Engineer: The target is an ADF-H domain-containing protein from vascular plants, and this sequence may be just one domain of it: MSNSASGMAVCDECKHKFQDLKAKRSFRFIVFKINEKVQQVVVDKVGQPGESYDDFTACLPADECRYAVFDFDFVTDENCQKSKIFFISWAPDTSRVRSKMLYASSKDRFKRELEGIQVELQATDPSEMSMDIVKARAL

The starting design is a 73-residue minibinder: RARRRLARRLYKAFKRRFLREALDIIRRRRRRGGYVNGSPDPRGFPGYFDDREFAYFDRKFRRARQAFRRAIA

Predicted complex (target, then binder):
């Protein structure tokens, strides 16, 4: 795995919040953003356990890039309750190309700090992260 | 309609190639880990491209998106 081409680091809060999501299920989702002034990925928003997938997608700006993790609960074909941690790279078509490039070049470095991600999605509009797509990737 | 399905496929392929091209350029230019002439670039990421290069990539993406939107209209 190559280093981040952008040089962006990862704020400790990102790692702590992710660990709480993973280990304690304290959050349904976490939205992250790059803060260029400090050259770090930082926490933008967190979602409480009772929030829905729709609540999550509403946190994604229509014209700005983000990363996110979502703790997706589902039932398997064998009727077993399962969960999977999704990593979402949000890069809407209307976002600046500079931002698209920054997020694309920072992604692998950031993901390396978030051990336990099970599924990765890249989305440029809400239809690319619909519940149907999420379910298909979880099963 | 087959025309719209093809347009969506082509646009998706364009977006993948677009980011791959940009990342390849970044890799070639970051020989010194994001450094410019042996020193860290104080502006970070944007220092790999000048404003004219960003404007070129922005125009390229906008034109492709516009062509796509027309093709599926």
């Amino acid at each position: 795995m190559s280093n981040s081409a952008s040089g962006m680091a990862v704020c400790d809060e990102c790692k702590h919040k992710f660990q709480d999501l993973k280990a304690k299920r304290s959050f349904r989702f976490i939205v992250f953003k790059i803060n260029e002034k400090v050259q770090q990925v930082v926490v933008d928003k967190v979602g409480q356990p009772g929030e829905s997938y729709d609540d999550f997608t509403a946190c994604l700006p229509a014209d700005e890039c983000r990363y996110a993790v979502f703790d997706f609960d589902f039932v398997t074909d064998e009727n077993c309750q399962k969960s999977k941690i999704f990593f979402i790279s949000w890069a809407p078509d209307t976002s600046r190309v500079r931002s698209k490039m920054l997020y694309a070049s920072s992604k692998d470095r950031f993901k390396r700090e978030l051990e336990g991600i099970q599924v990765e999605l890249q989305a440029t509009d809400p239809s690319e992260m619909s519940m149907d797509i999420v379910k298909a990737r979880a099963l | 309609r087959a025309r719209r399905r093809l347009a969506r496929r082509l646009y998706k392929a364009f977006k993948r190639r677009f980011l791959r091209e940009a990342l390849d350029i970044i890799r070639r230019r970051r020989r010194r880990g994001g450094y410019v002439n042996g020193s860290p670039d104080p502006r970070g990421f944007p220092g790999y491209f000048d404003d004219r290069e960003f404007a070129y990539f922005d125009r390229k993406f906008r034109r492709a998106r516009q062509a796509f939107r027309r093709a599926i209209a």

Where does it sit?

Analyst: Mainly along the target helix bearing Val97, Arg98, Lys100, Met101, Leu102, Ala104 and Ser105, with Asp93 and Thr124 in nearby loops and Ala5 and Ser6 near the N-terminus. The binder meets it with two helices and their connecting loop. All structures and outcomes here are computed predictions, with no binding measured. Each variant is compared with the reference, the best design so far.

Engineer: What does K15M do in the binder's first helix?

Analyst: It ranks far worse. Lys15 forms a salt bridge with the target's Asp93 and a hydrogen bond to Thr124, whereas the methionine variant has no reliable placement. Methionine has similar reach but no charged amino group, which suggests that lysine's tip is what matters.

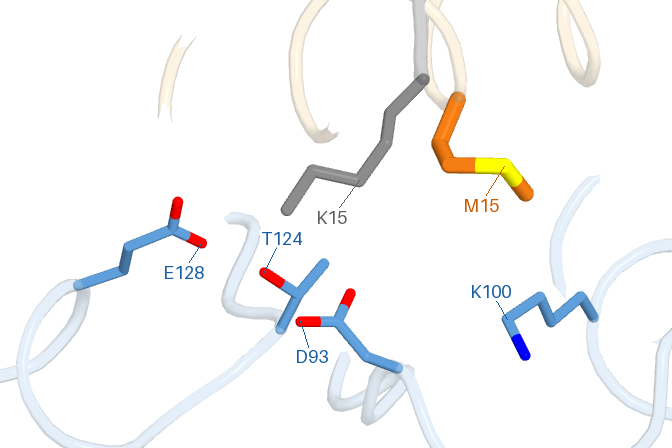
K15M near the target's Asp93, Lys100, Thr124 and Glu128, with the old side chain gray, the new one orange and target residues blue. Throughout, dashed lines are the polar contacts of just the one model drawn; the text follows the consensus of the predictions, so the two can differ.

Engineer: And K15Q, with G38P and D41A in the loop?

Analyst: A large predicted loss, with no dependable binding position. The binder's Gly38 and Asp41 have no steady target contact, while glutamine cannot replace the Lys15 salt bridge. That is a plausible cause, though the loop substitutions may contribute.

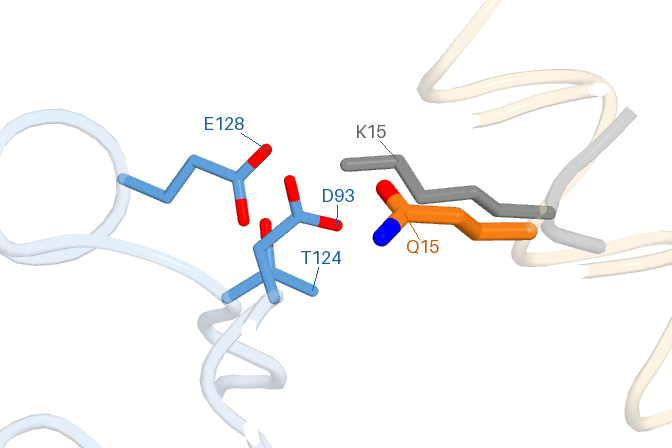
K15Q with the target's Asp93, Thr124 and Glu128.

Engineer: What about F54Y, F57L and I72F in the second helix?

Analyst: That variant ranks worse. Tyr54 keeps phenylalanine's contact with the target's Arg98, position 57 moves from Met101 to Val97, and position 72 stays off the interface. Along the first helix, Phe18 loses Met101, while Leu23 trades Ala104 and Ser105 for it. The binder's Asp58 gains a salt bridge to Arg96. These mixed changes single out no cause.

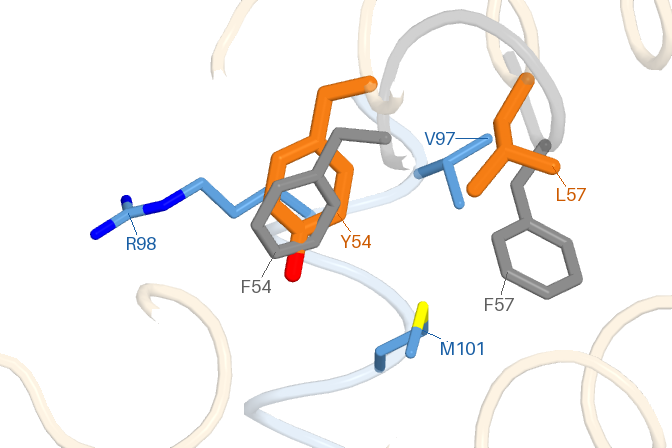
F54Y and F57L beside the target's Val97, Arg98 and Met101.

Engineer: Suppose the only substitution is F57V.

Analyst: It ranks far worse. Phe57 lies against the target's Met101, but with valine the complex cannot be placed with confidence. Valine is short and branches close to the backbone, so it may both underfill this space and weaken the helix.

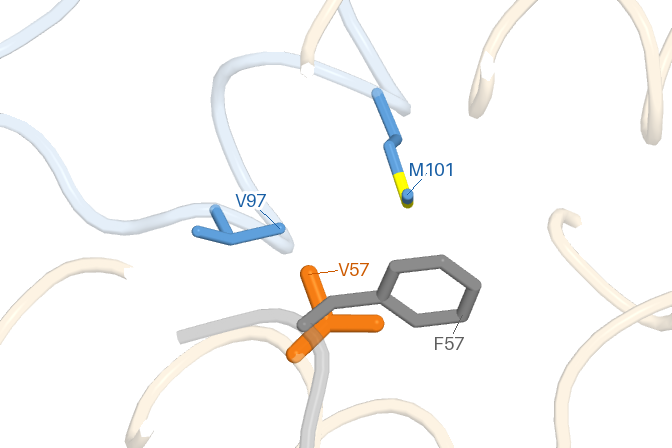
F57V near the target's Val97 and Met101.

Engineer: How do R4F, K15Q and P46M fare together?

Analyst: The predicted loss is large. Position 4 touches the target in neither form, and Met46 meets Arg98 as proline does. Gln15 hydrogen-bonds to Asp93, but the salt bridge and the bond to Thr124 are gone, as is the hydrogen bond from the binder's Tyr11 to Asp93. The binder's Arg8 gains salt bridges to Asp125 and Glu128 and a hydrogen bond to Ser127, which apparently do not compensate.

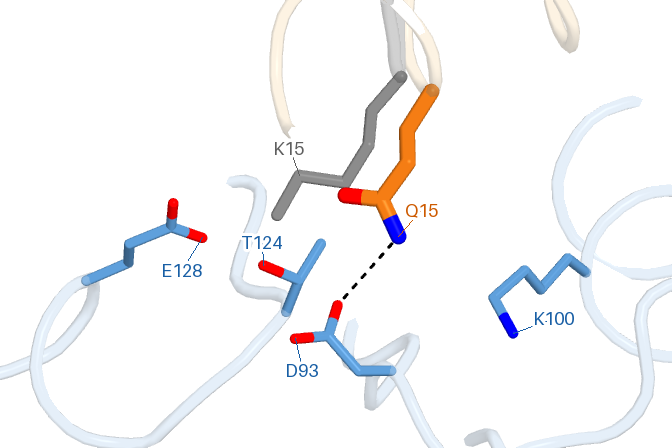
K15Q among the target's Asp93, Lys100, Thr124 and Glu128.

Engineer: What happens with Y11L?

Analyst: This ranks far worse. Tyr11 rests against the target's Asp93 and hydrogen-bonds to it, and the leucine variant finds no convincing position. Leucine has neither the ring nor the hydroxyl, so a purely hydrophobic side chain seems a poor partner for this carboxylate.

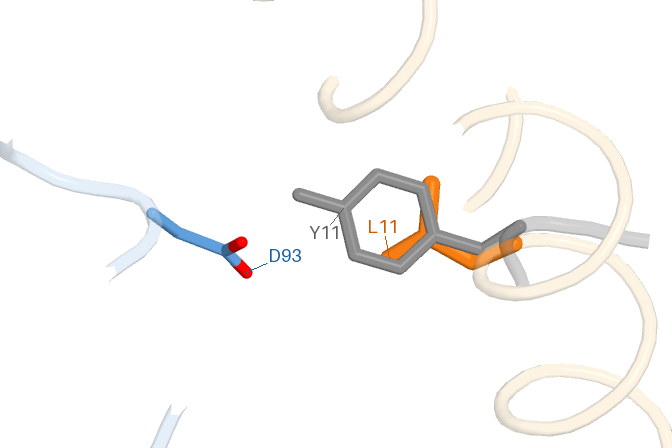
Y11L by the target's Asp93, with the variant laid onto the reference pose.

Engineer: Take F18W, R30S and F57L.

Analyst: Together they give a predicted loss. Phe18 touches the target's Val97 and Met101, while Trp18 touches Val97 and Lys100. Ser30 gives up arginine's contact with Ala5, and Leu57 keeps Met101. The binder shifts, separating its Leu19 from Lys100, Phe45 from Met101 and Phe61 from Val97. Tryptophan's bulk could be responsible, but it is not isolated.

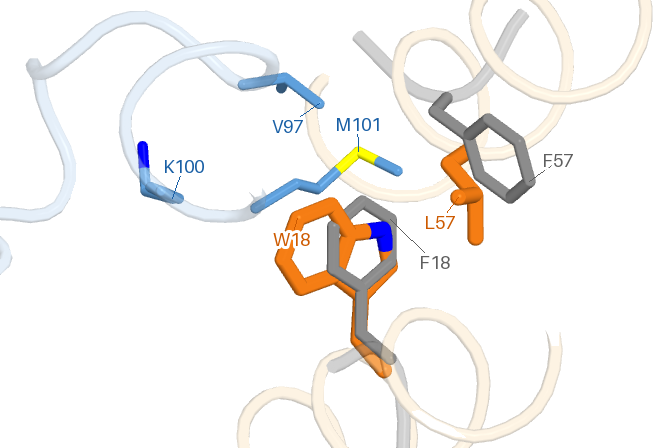
F18W and F57L with the target's Val97, Lys100 and Met101.

Engineer: And K15V, Y48K and F54L?

Analyst: The variant ranks far worse, and its placement is uncertain. Valine cannot supply the polar bonds of Lys15. The substitutions also remove Tyr48, which hydrogen-bonds to the backbone of the target's Ala5, and the Phe54 ring against Arg98. Any of these could matter.

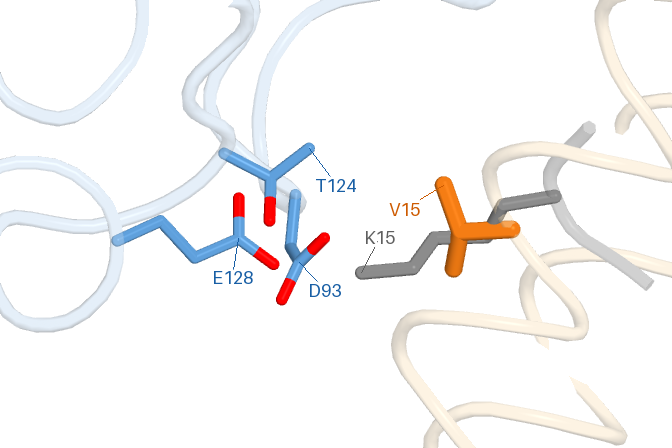
K15V near the target's Asp93, Thr124 and Glu128.

Engineer: What comes of K15L, F45V and R65Y?

Analyst: A large predicted loss, without a trustworthy pose. In the reference, Lys15 and Arg65 both meet the target's Asp93, and the loop's Phe45 covers Ser6, Arg98, Met101 and Leu102. The variant takes positive charge away from the aspartate and shrinks a broad hydrophobic contact, and the effects cannot be separated.

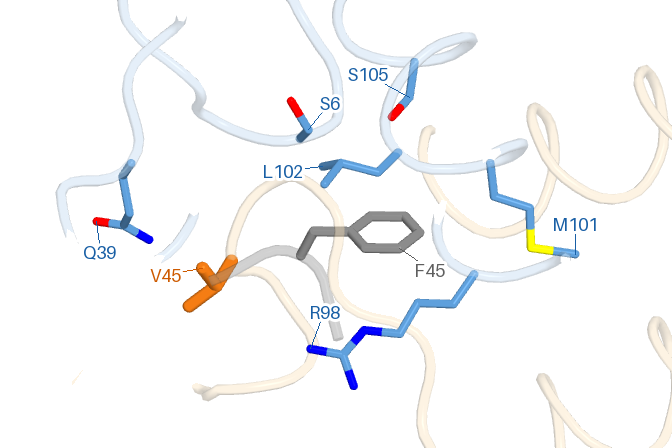
F45V, laid onto the reference pose, with the target's Ser6, Gln39, Arg98, Met101, Leu102 and Ser105.

Engineer: How about A2L, P46M and F54Y?

Analyst: This ranks better, and all three carry forward in the new reference. Position 2 remains off the interface. Pro46 touches only the target's Arg98, whereas Met46 also reaches Met101 and Leu102, and Tyr54 adds Met101 to its Arg98 contact. The binder's Leu23 and Ile26 gain Met101 as Phe18 and Phe45 lose it; Phe45 also gains Ala5, and Leu23 leaves Ala104. Fuller coverage of the hydrophobic patch may explain the gain. Still, P46M and F54Y each appear in an earlier losing variant, so neither earns the credit alone.

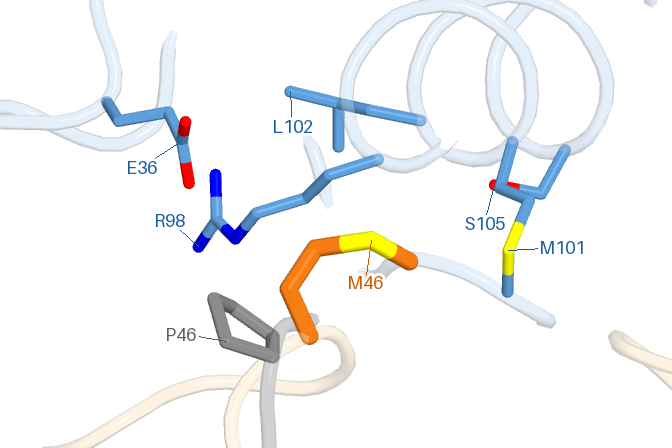
P46M with the target's Glu36, Arg98, Met101, Leu102 and Ser105.

Engineer: From there, what do M46R, D58N and F61D do?

Analyst: They bring a large predicted loss and leave the pose unresolved. Arginine puts a positive charge where Met46 meets the target's Arg98, Met101 and Leu102. Asparagine neutralizes Asp58, which touches Val97 and hydrogen-bonds to its backbone. Aspartate replaces the Phe61 ring lying against Asp93, Val97 and Lys100. Charge repulsion and lost hydrophobic contact are both plausible.

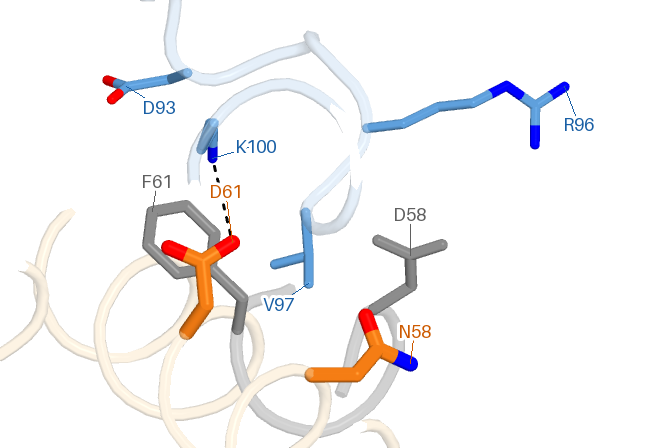
F61D and D58N near the target's Asp93, Arg96, Val97 and Lys100.

Engineer: What about L19I alone?

Analyst: It is a predicted gain, and Ile19 joins the reference. Leucine touches the target's Lys100, and isoleucine keeps that contact while adding Met101. The two are the same size, so the different branching probably fits this surface more closely.

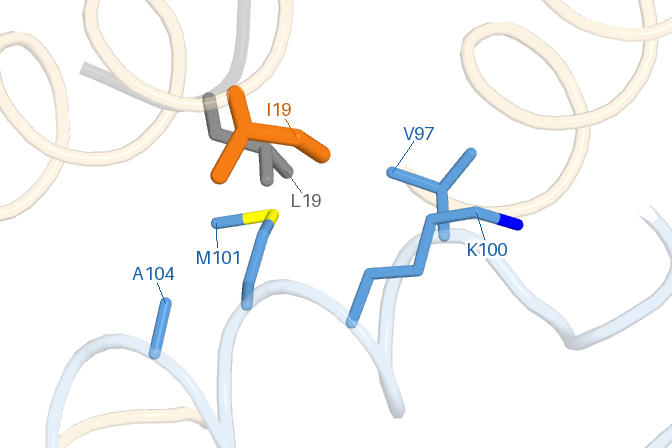
L19I beside the target's Val97, Lys100, Met101 and Ala104.

Engineer: And K12F with G44P and D50S?

Analyst: The ranking is about the same, so the reference stays. Lys12 has no steady target contact, and Phe12 only grazes the target's Glu128. Loop positions 44 and 50 make no lasting contact before or after, which fits the lack of change.

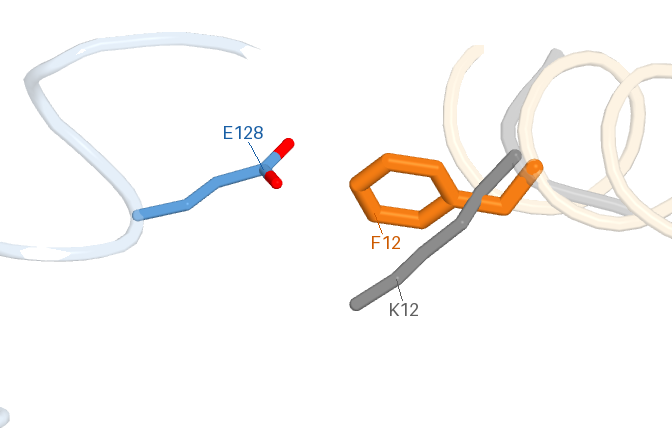
K12F near the target's Glu128.

Engineer: What does A22D do in the first helix?

Analyst: It ranks far worse. Ala22 sits against the target's Met101, and with aspartate no credible pose emerges. A larger, charged group would have to shed water against a nonpolar neighbor, which probably explains the result.

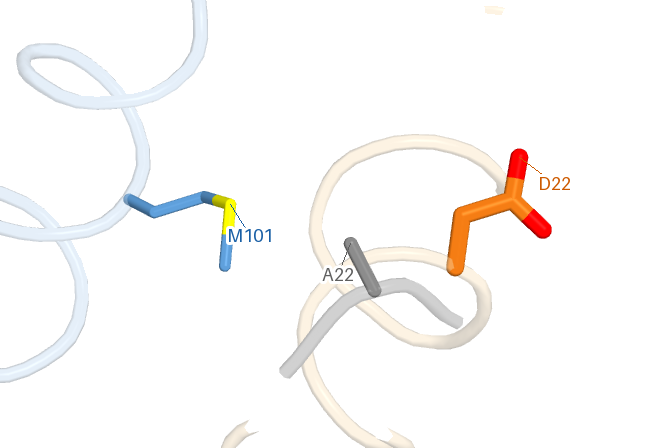
A22D by the target's Met101, with the variant laid onto the reference pose.

Engineer: Consider L23M, R43N and Y54E.

Analyst: The result is a large predicted loss. Position 23 moves from the target's Met101 to Ser105, and Asn43 brushes Gln39 where arginine has no steady contact. Glu54 keeps Arg98 and forms a salt bridge with Arg96, but gives up Met101. The binder's Phe49 gains Arg98, while Met46 loses Met101, Phe61 loses Val97 and Asp58 loses its own bridge to Arg96. Hydrophobic coverage seems to be sacrificed for a salt bridge that merely changes hands.

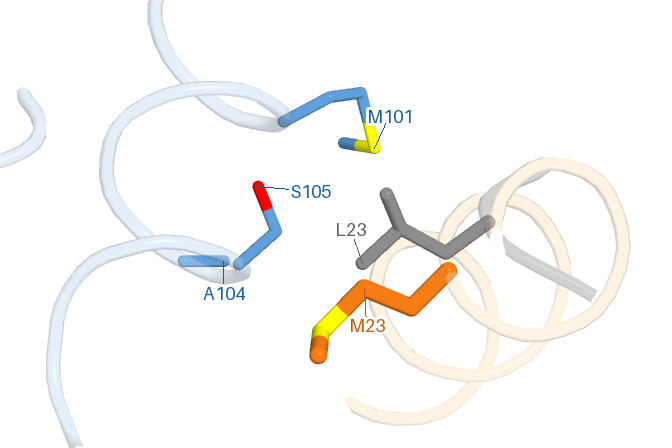
L23M with the target's Met101, Ala104 and Ser105.

Engineer: What about I26L, F45L and F57L?

Analyst: This variant ranks better and becomes the reference, with all three leucines. Leu26 keeps the contact with the target's Met101, and Leu57 keeps Val97, which Phe57 also touches in the outgoing reference. Phe45 lies against Ser6 and Ser105, whereas Leu45 only skims Ala5 and Ser105. These contacts do not explain the gain. F57L also occurs in two losing variants, so its effect may depend on its companions.

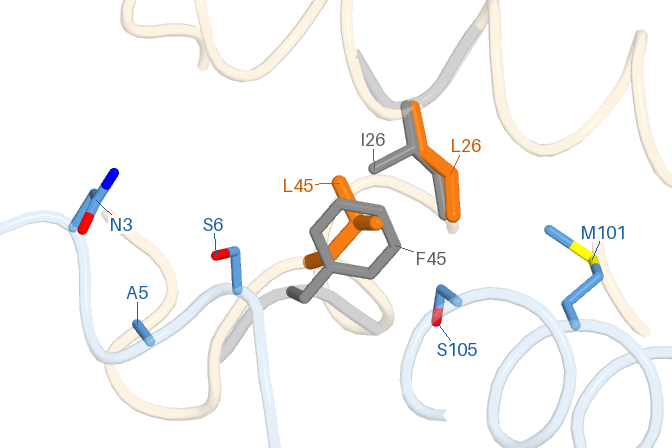
F45L and I26L near the target's Asn3, Ala5, Ser6, Met101 and Ser105.

Engineer: How do R27N, M46Q and D58F turn out?

Analyst: They rank far worse, with no reliable docking position. The binder's Arg27 has only a glancing contact with Ser105 to lose. Glutamine, however, puts a polar amide where Met46 meets Arg98, Met101 and Leu102, and phenylalanine cannot make the Asp58 hydrogen bond to Val97's backbone. Those two are likelier causes, though neither is isolated.

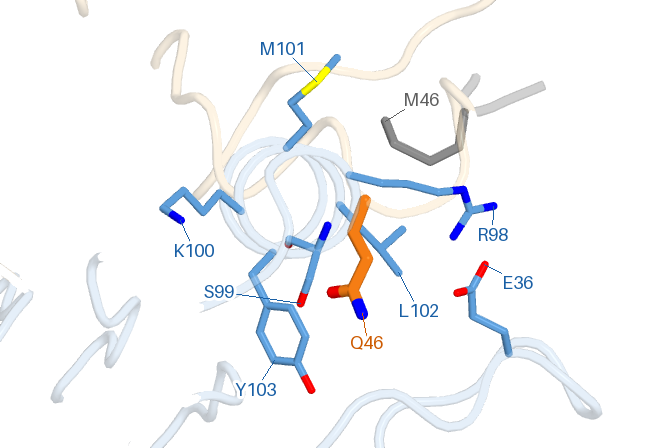
M46Q, laid onto the reference pose, with the target's Glu36 and Arg98 through Tyr103.

Engineer: And G34R in the loop?

Analyst: It ranks about level with the reference and is not kept. Neither glycine nor arginine makes steady contact with the target, so the added charge has no evident partner there.

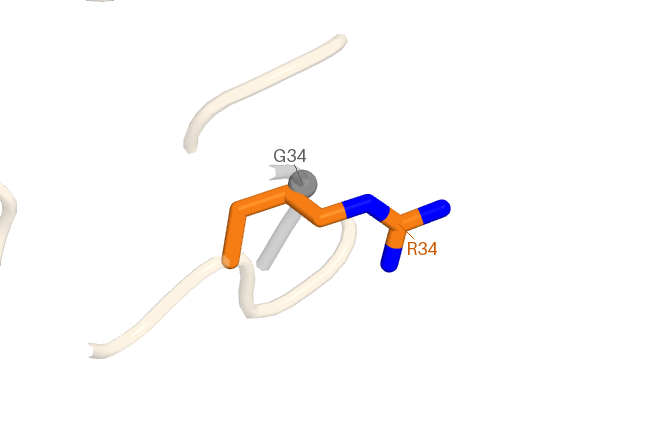
G34R, with no target residue close enough to be drawn.

Engineer: Which design is best overall?

Analyst: The one carrying A2L, L19I, I26L, F45L, P46M, F54Y and F57L. It ranks far better than the start, and its predicted interface is confident: RLRRRLARRLYKAFKRRFIREALDILRRRRRRGGYVNGSPDPRGLMGYFDDREYAYLDRKFRRARQAFRRAIA

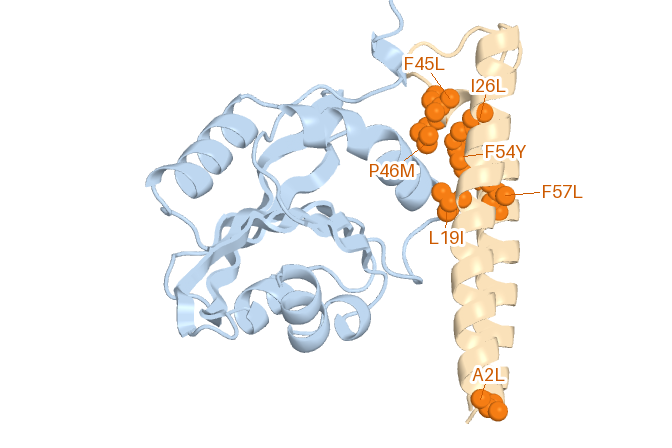
The final complex, with the target pale blue, the binder pale orange and side chains that differ from the start as orange spheres.

Engineer: What does this target want from a binder?

Analyst: The predictions favor polar partners for the target's Asp93 next to a closely fitted hydrophobic surface. On the binder, Lys15 supplies the salt bridge and a hydrogen bond to Thr124, while Tyr11 hydrogen-bonds to the same aspartate, with Phe61 and Arg65 alongside.

The target's Met101 is surrounded by the binder's Ile19, Ala22, Leu23, Leu26, Met46, Phe49 and Tyr54, with Met46 and Tyr54 also lying against Arg98. Val97 is covered by Phe18, Leu57 and Phe61, and its backbone hydrogen-bonds with Asp58. These positions appear to suit nonpolar or aromatic side chains, apart from the polar one at 58. The binder's Arg43 sits close to the like-charged Arg98, a possible weakness.

Single substitutions give the clearest guidance: the predictions favor isoleucine over leucine at 19, and avoiding nonpolar replacements at 11 and 15, aspartate at 22 and valine at 57. Combined substitutions suggest, less firmly, keeping charged or strongly polar groups out of 46, 54 and 61.